Student: How does a small protein cover greasy side chains on a target's helices while accommodating the lysines, arginines and aspartates around them? The target is a bacterial DUF2200 domain-containing protein.

Its sequence: MHRLFTMSFATIYPLYVQKVERKGHTREELNEVLEWLTGFDEAALERHIAAGTTVQELFEDAQLNPNASLITGVICGIRVEEIEDPLMQKIRYMDKLVDELARGKKMTSILRAA

The starting minibinder, 71 residues long: QVVANYTRSHAREMGISYEDALFLLQVLFFDGDEDDEDVDEGGAEAGFARYSEEELRAMFAELGEVLRANQ

Backbone model:
């Protein structure tokens, strides 16, 4: 078990906001991506941030989008579809989608559809 | 080697683990698709090998600012 999974989502979220906003995208678009992946609505995301929910707890409470398995590609030097640890894979799915938003991919491409 | 030294120093200063500091830098700065059709076999630290010492210092400074602004 990787100890970095005990990092709070509240620590990560502002970094995601900075990443997408410096590329001209909005916090609303970021939240849409996060909500698609996790199954949370905006209020639930806000509660997790306020409560200091860890990324491990966040994904344990989440109902991961069934299309998350369609997420492929490289993030942080690794291919997300090849990650063996399920929790690490979910975290890197999140990273990958946020990166795609920051890079200007269309929302219809980011939010995978079967 | 430079990335590892910088990461350890700044993790200690920020009171977080080395692995947490590296993860947060990746979140903020690492672009997974940028002309990078070859999979990077060196892990997270290898992804930062392209940055100069000054760039790394600036990246850690920005990380610290974002974290402080949201505490």
């Amino acid at each position: 078990m990787h100890r970095l999974f005990t990092m709070s989502f509240a620590t990560i979220y502002p970094l995601y906001v900075q990443k997408v906003e410096r590329k001209g995208h909005t916090r609303e678009e970021l939240n849409e991506v996060l909500e698609w992946l996790t199954g949370f609505d905006e209020a639930a995301l806000e509660r997790h941030i306020a409560a200091g929910t860890t990324v491990q707890e966040l994904f344990e409470d989440a109902q991961l989008n069934p299309n998350a398995s369609l997420i492929t590609g490289v993030i942080c030097g690794i291919r997300v579809e090849e990650i063996e640890d399920p929790l690490m894979q979910k975290i890197r799915y999140m990273d990958k989608l946020v990166d795609e938003l920051a890079r200007g991919k269309k929302m219809t491409s980011i939010l995978r559809a079967a | 080697q430079v990335v590892a030294n910088y990461t350890r120093s700044h993790a200690r200063e920020m009171g977080i683990s080395y692995e947490d500091a590296l993860f947060l830098l990746q979140v903020l700065f690492f672009d997974g698709d940028e002309d990078d059709e070859d999979v990077d076999e060196g892990g997270a630290e290898a992804g930062f090998a392209r940055y100069s010492e000054e760039e790394l210092r600036a990246m850690f400074a920005e990380l610290g600012e974002v974290l402080r602004a949201n505490q």

Tutor: It has to match both shape and polarity. All structures and outcomes here are computed, not measured, and real binding may differ.

Student: Does L24S/D40L make the binder less effective?

Tutor: Yes, it is predicted to be less effective, so the start remains the incumbent. Binder L24, in helix 2, lies against target M7, T11 and L15, while loop residue D40 grazes target G77. The variant has no reliable pose. Serine plausibly gives up nonpolar packing, but the two replacements cannot be separated.

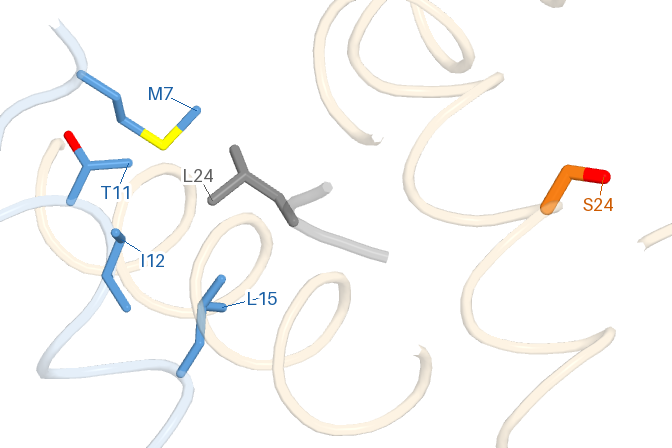
L24S, laid onto the earlier pose, near target M7, T11, I12 and L15, with the old side chain gray, the new orange and target residues blue. Here and below, any dashes link polar atoms that lie close in one sampled model; a bond that most other predictions lack is treated as absent in the text.

Student: What is the effect of L24V/F30Q?

Tutor: Negative, as modelled, with no dependable placement. Valine may be too short for leucine's patch. The binder also loses the loop ring of F30, which rests on target C76, so either replacement could be responsible.

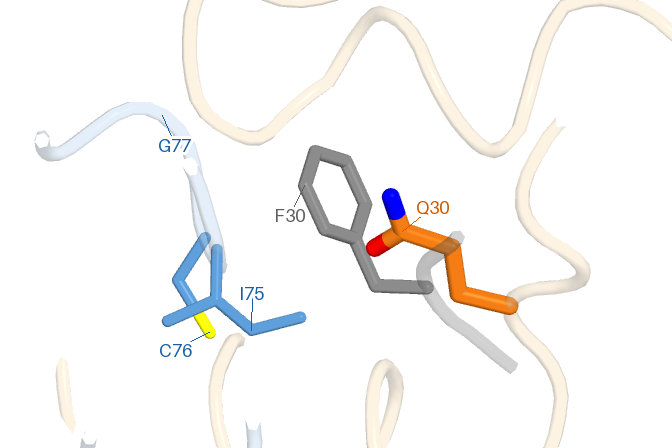
F30Q beside target I75, C76 and G77.

Student: Does L24F/E62P impair binding?

Tutor: Yes, predicted binding is impaired, and the pose is uncertain. Binder E62 hydrogen-bonds to target Q18 and forms a salt bridge with target R22. Proline's side chain can do neither and may distort helix 4, while phenylalanine may fit poorly in leucine's place.

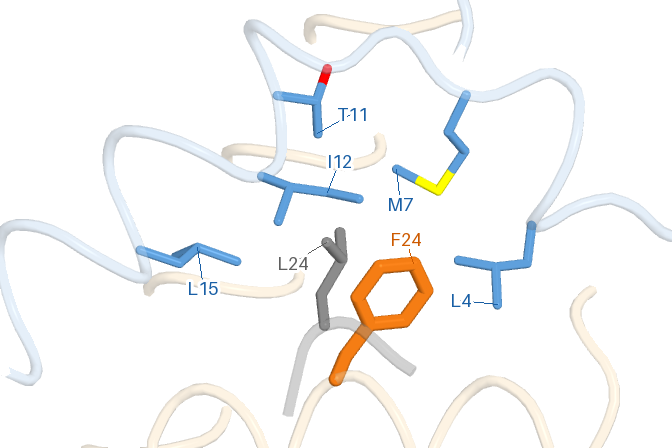
L24F among target L4, M7, T11, I12 and L15.

Student: Does F30M/D38E render the binder less effective?

Tutor: No, more effective by prediction, and it becomes the incumbent. Binder M30 keeps the packing on target C76 and the backbone hydrogen bond to target K19. Loop residue E38 brushes target V74, where D38 has no steady partner. Elsewhere, binder S17 meets target R3 and binder E34 pairs with target K105. Neither replacement can take sole credit.

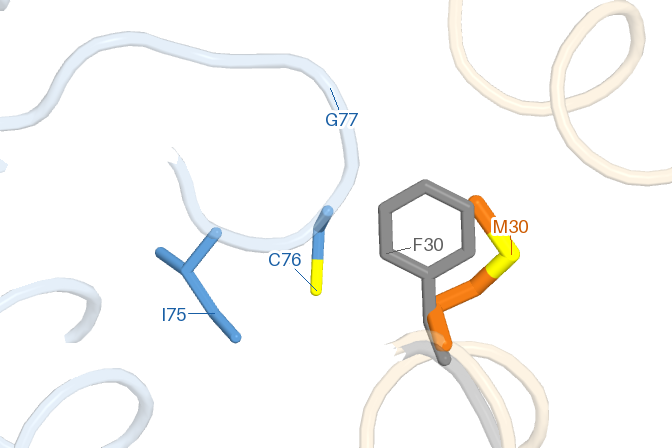
F30M beside target I75, C76 and G77.

Student: How does D20Q/V27A affect binding?

Tutor: Neutral, as computed, so the incumbent stays. In helix 2, binder Q20 retains contact with target M7 and adds a hydrogen bond to the backbone of target R3. Binder A27 still touches target L15 and Y16 but lacks valine's backbone bond to target K19. A gain and a loss may cancel.

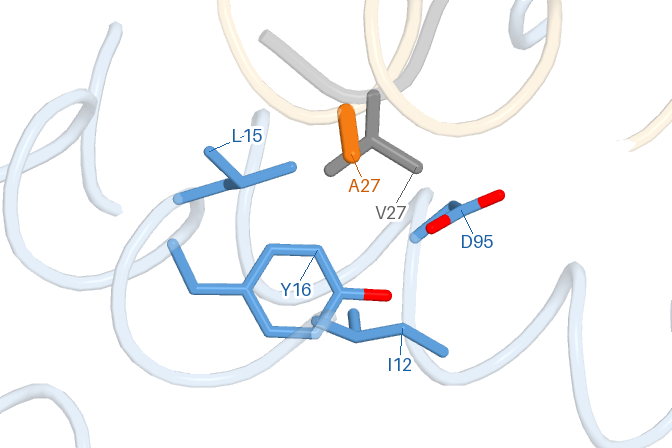
V27A near target I12, L15, Y16 and D95.

Student: Does S17K/L67P impair binding?

Tutor: Yes, severely in the prediction, which finds no convincing pose. Lysine puts a positive charge at a loop position that touches target R3. Binder L67 only skims target T11 and L15, so proline would more likely do harm by disrupting helix 4.

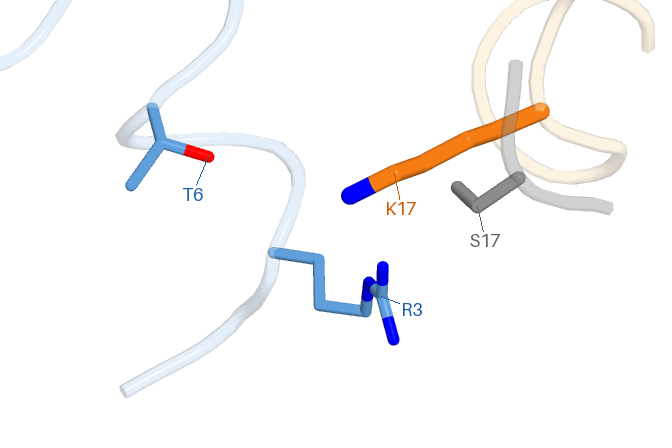
S17K, laid onto the earlier pose, near target R3 and T6.

Student: Is the binder less effective with E38D/V66A?

Tutor: Yes, it is expected to be, and its placement is unresolved. Binder V66, in helix 4, sits against target P14, L15 and Q18, which alanine would probably cover less well. Reverting position 38 may also cost the light touch on target V74.

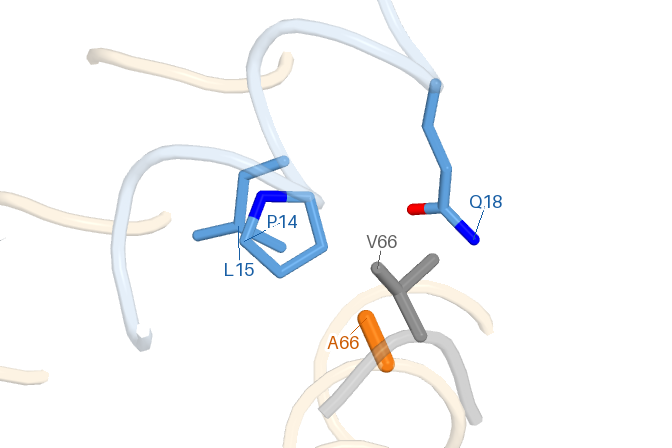
V66A facing target P14, L15 and Q18.

Student: What is the verdict on E19N/D33Q?

Tutor: Neutral for predicted binding, and it is not kept. Binder N19, in helix 2, gains a faint contact with target H2, while loop residue Q33 loses aspartate's salt bridge to target R103. That bridge seems dispensable.

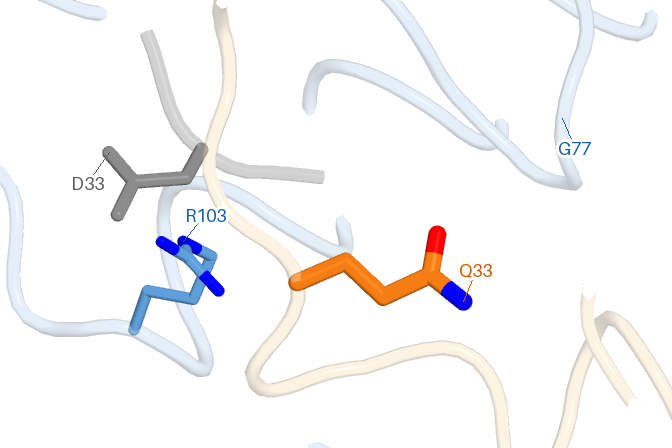
D33Q, with the old binder laid onto the new pose, near target G77 and R103.

Student: Does F23Y/M30Y impair binding?

Tutor: No, it greatly improves predicted binding and becomes the incumbent. In helix 2, binder Y23 keeps phenylalanine's packing on target L4, I12, I91 and R92, loses target M7, and adds a hydrogen bond to target D95. Binder Y30 extends from target C76 to I75 and D99. Tyrosine plausibly suits these sites because they mix nonpolar surface with polar groups, though each replacement's share is unknown.

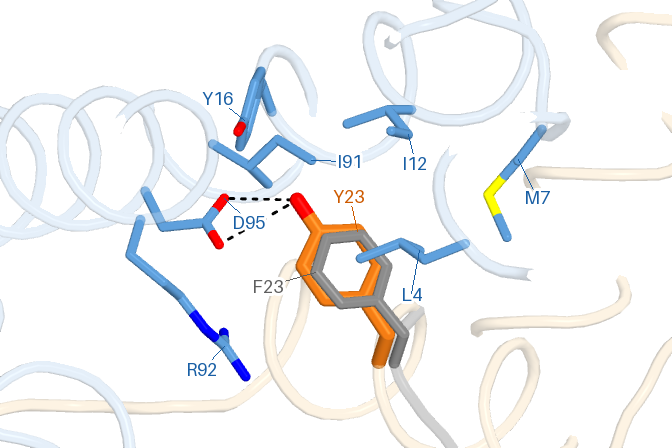
F23Y among target L4, I12, Y16, I91, R92 and D95.

Student: Does V39L/N70R make it less effective?

Tutor: Yes, in the model. Loop residue L39 leans on target I78 and R79, where valine grazes target V74 and G77, but binder D40 loses its backbone bond to target G77. In helix 4, binder R70 still touches target P14 but brings positive charge near target R27. Either cost could outweigh the new packing.

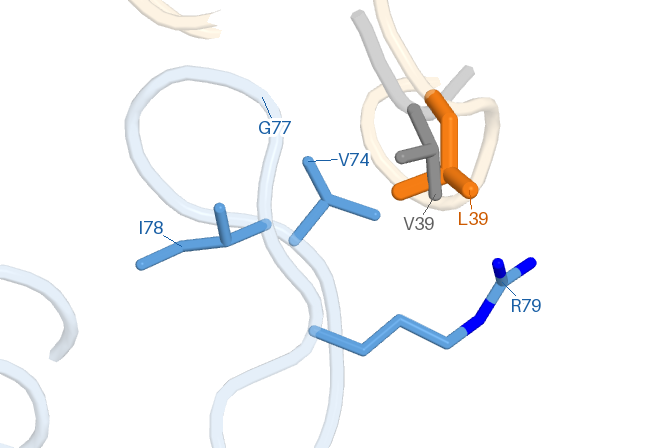
V39L near target V74, G77, I78 and R79.

Student: And the effect of Q26V?

Tutor: Negative, by prediction. Binder Q26, in helix 2, touches target C76 and hydrogen-bonds to target R92. Valine keeps only the packing, and neighbouring V27 loses target I12. Glutamine's polar tip appears useful.

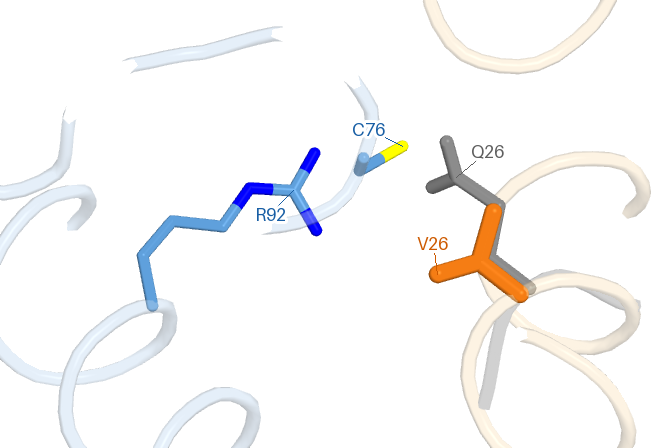
Q26V with target C76 and R92.

Student: Does V39T/V66W impair binding?

Tutor: Yes, modelled binding is greatly impaired, with no trustworthy pose. Tryptophan may be too bulky where binder V66 meets target P14, L15 and Q18. Threonine alters a marginal loop contact, but could contribute.

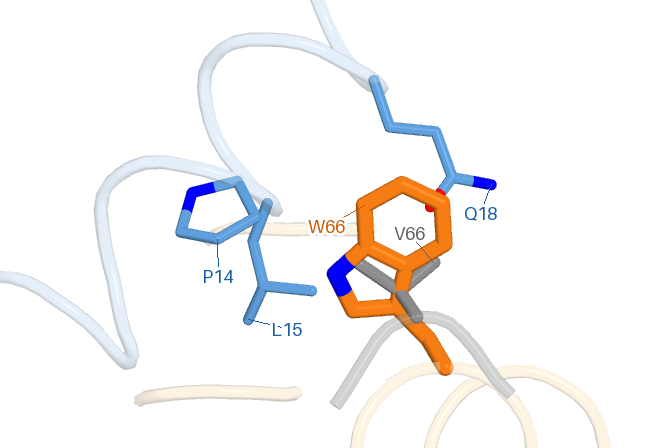
V66W facing target P14, L15 and Q18.

Student: Does D20Q alone render the binder less effective?

Tutor: No, it is predicted to be more effective and is carried forward. Binder D20 lies against target L4 and M7; glutamine lies against target R3 and M7 and bonds to the R3 backbone. Its amide can donate a hydrogen bond, which a carboxylate cannot. This suggests that V27A offsets the benefit in the earlier pairing, although the surrounding design differs.

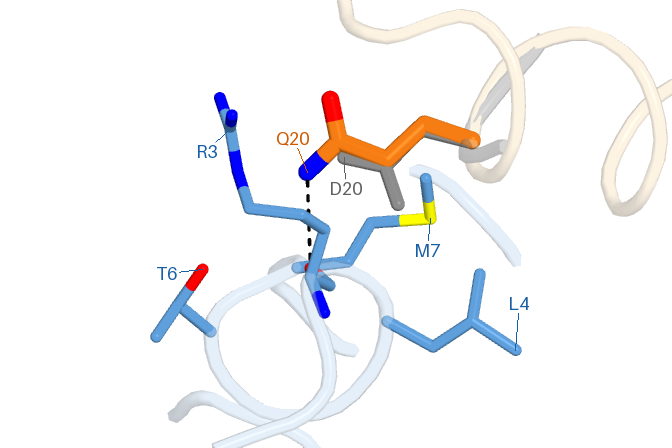
D20Q near target R3, L4, T6 and M7.

Student: What does F29W do?

Tutor: Negative, as computed. Both rings, at the end of binder helix 2, rest on target R22, so the contacts do not explain the decline.

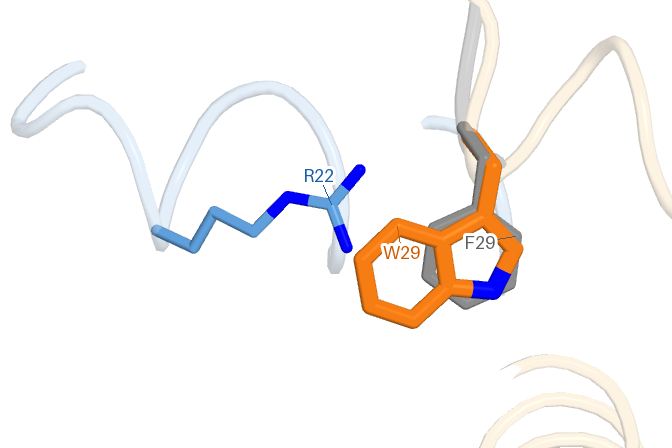
F29W beside target R22.

Student: Does D33K impair binding?

Tutor: No, predicted binding is left about intact, and the incumbent stays. Binder position 33 trades a backbone bond to target R103 for a glancing contact. Tolerance of both glutamine and lysine suggests that its charge matters little.

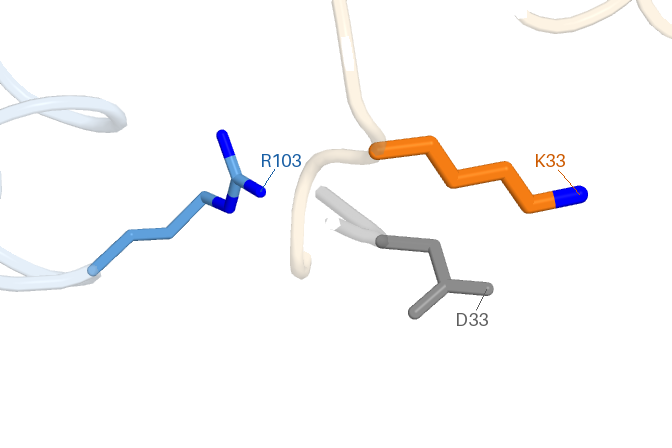
D33K beside target R103.

Student: Does E62Y leave the binder less effective?

Tutor: Yes, according to the prediction. Tyrosine preserves the hydrogen bond to target Q18 but loses the salt bridge to target R22, and binder F29 and V66 each lose some packing. Here the negative charge probably matters.

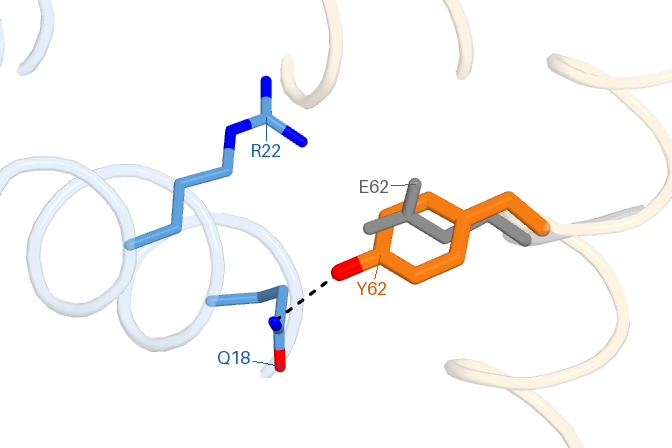
E62Y with target Q18 and R22.

Student: A verdict on the effect of Y23N?

Tutor: Negative, and strongly so in the model, which cannot settle on a pose. Asparagine can hydrogen-bond, but is presumably too small to fill the space among target L4, M7, I12 and I91 while reaching target D95.

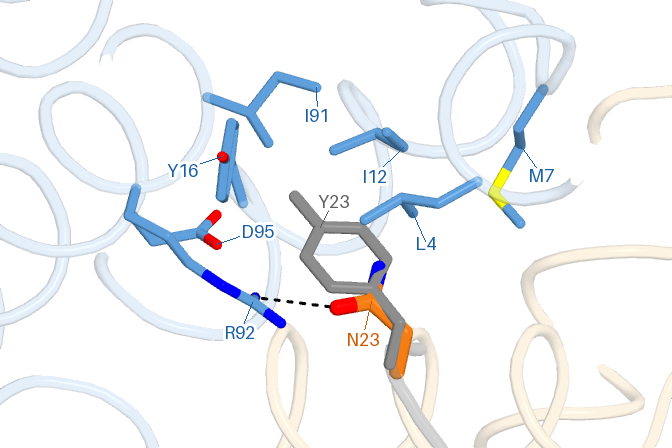
Y23N among target L4, M7, I12, I91 and D95.

Student: Does E19Y/G32W impair binding?

Tutor: Yes, predicted binding is greatly impaired. Binder position 19 stays marginal. Loop residue W32 reaches target V74 but loses glycine's backbone bond to target D99, and binder Y30 parts from target I75 and D99. Glycine may permit a loop shape that tryptophan does not, though no variant isolates it.

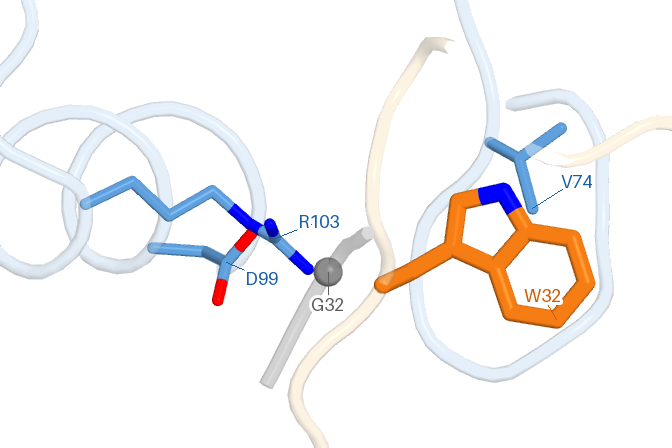
G32W near target V74, D99 and R103.

Student: Does D40L/G47Y render the binder less effective?

Tutor: No, far more effective by prediction, making it the incumbent. Binder Y47, in helix 3, settles on target C76, where glycine has no steady contact. Binder L40 keeps the packing and backbone bond with target G77. The added ring is a tempting explanation, but the pair is unseparated. D40L also occurs in the losing L24S variant, which casts more suspicion on that serine.

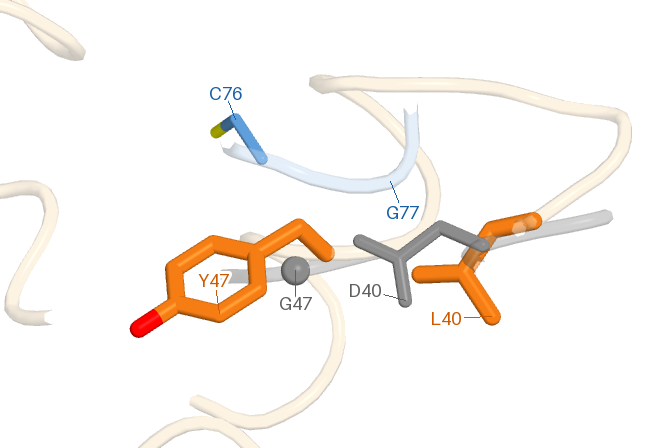
D40L/G47Y beside target C76 and G77.

Student: Which design is best overall?

Tutor: This one, with D20Q/F23Y/F30Y/D38E/D40L/G47Y. It has a confidently modelled interface and is predicted to bind far better than the start.

Its sequence: QVVANYTRSHAREMGISYEQALYLLQVLFYDGDEDDEEVLEGGAEAYFARYSEEELRAMFAELGEVLRANQ

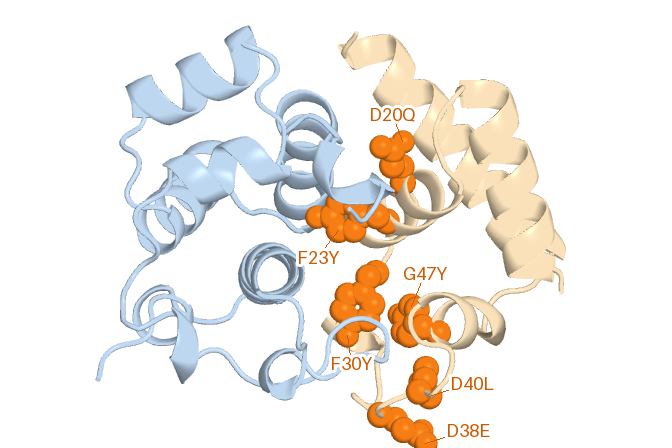
The final complex, with the target pale blue, the binder pale orange and side chains that differ from the start as orange spheres.

Student: So what does this target want from a binder?

Tutor: The predictions favor aliphatic side chains at binder L24, V27 and V66 around target L15, and tyrosine at 23 to combine packing with a bond to target D95. They favor aromatic rings at binder 30 and 47 against target C76, although both arrive with other replacements. The preferred polar contacts are specific: binder Q20 to the target R3 backbone, Q26 to target R92, and E62 to target R22. Binder position 33 is permissive.

They disfavor a small polar residue at binder 23, valine at 26, tryptophan at 29 and losing the acid at 62. Less certainly, since the evidence comes from paired replacements, they argue against resizing 24 or 66, adding bulk at G32 and putting proline in helix 4.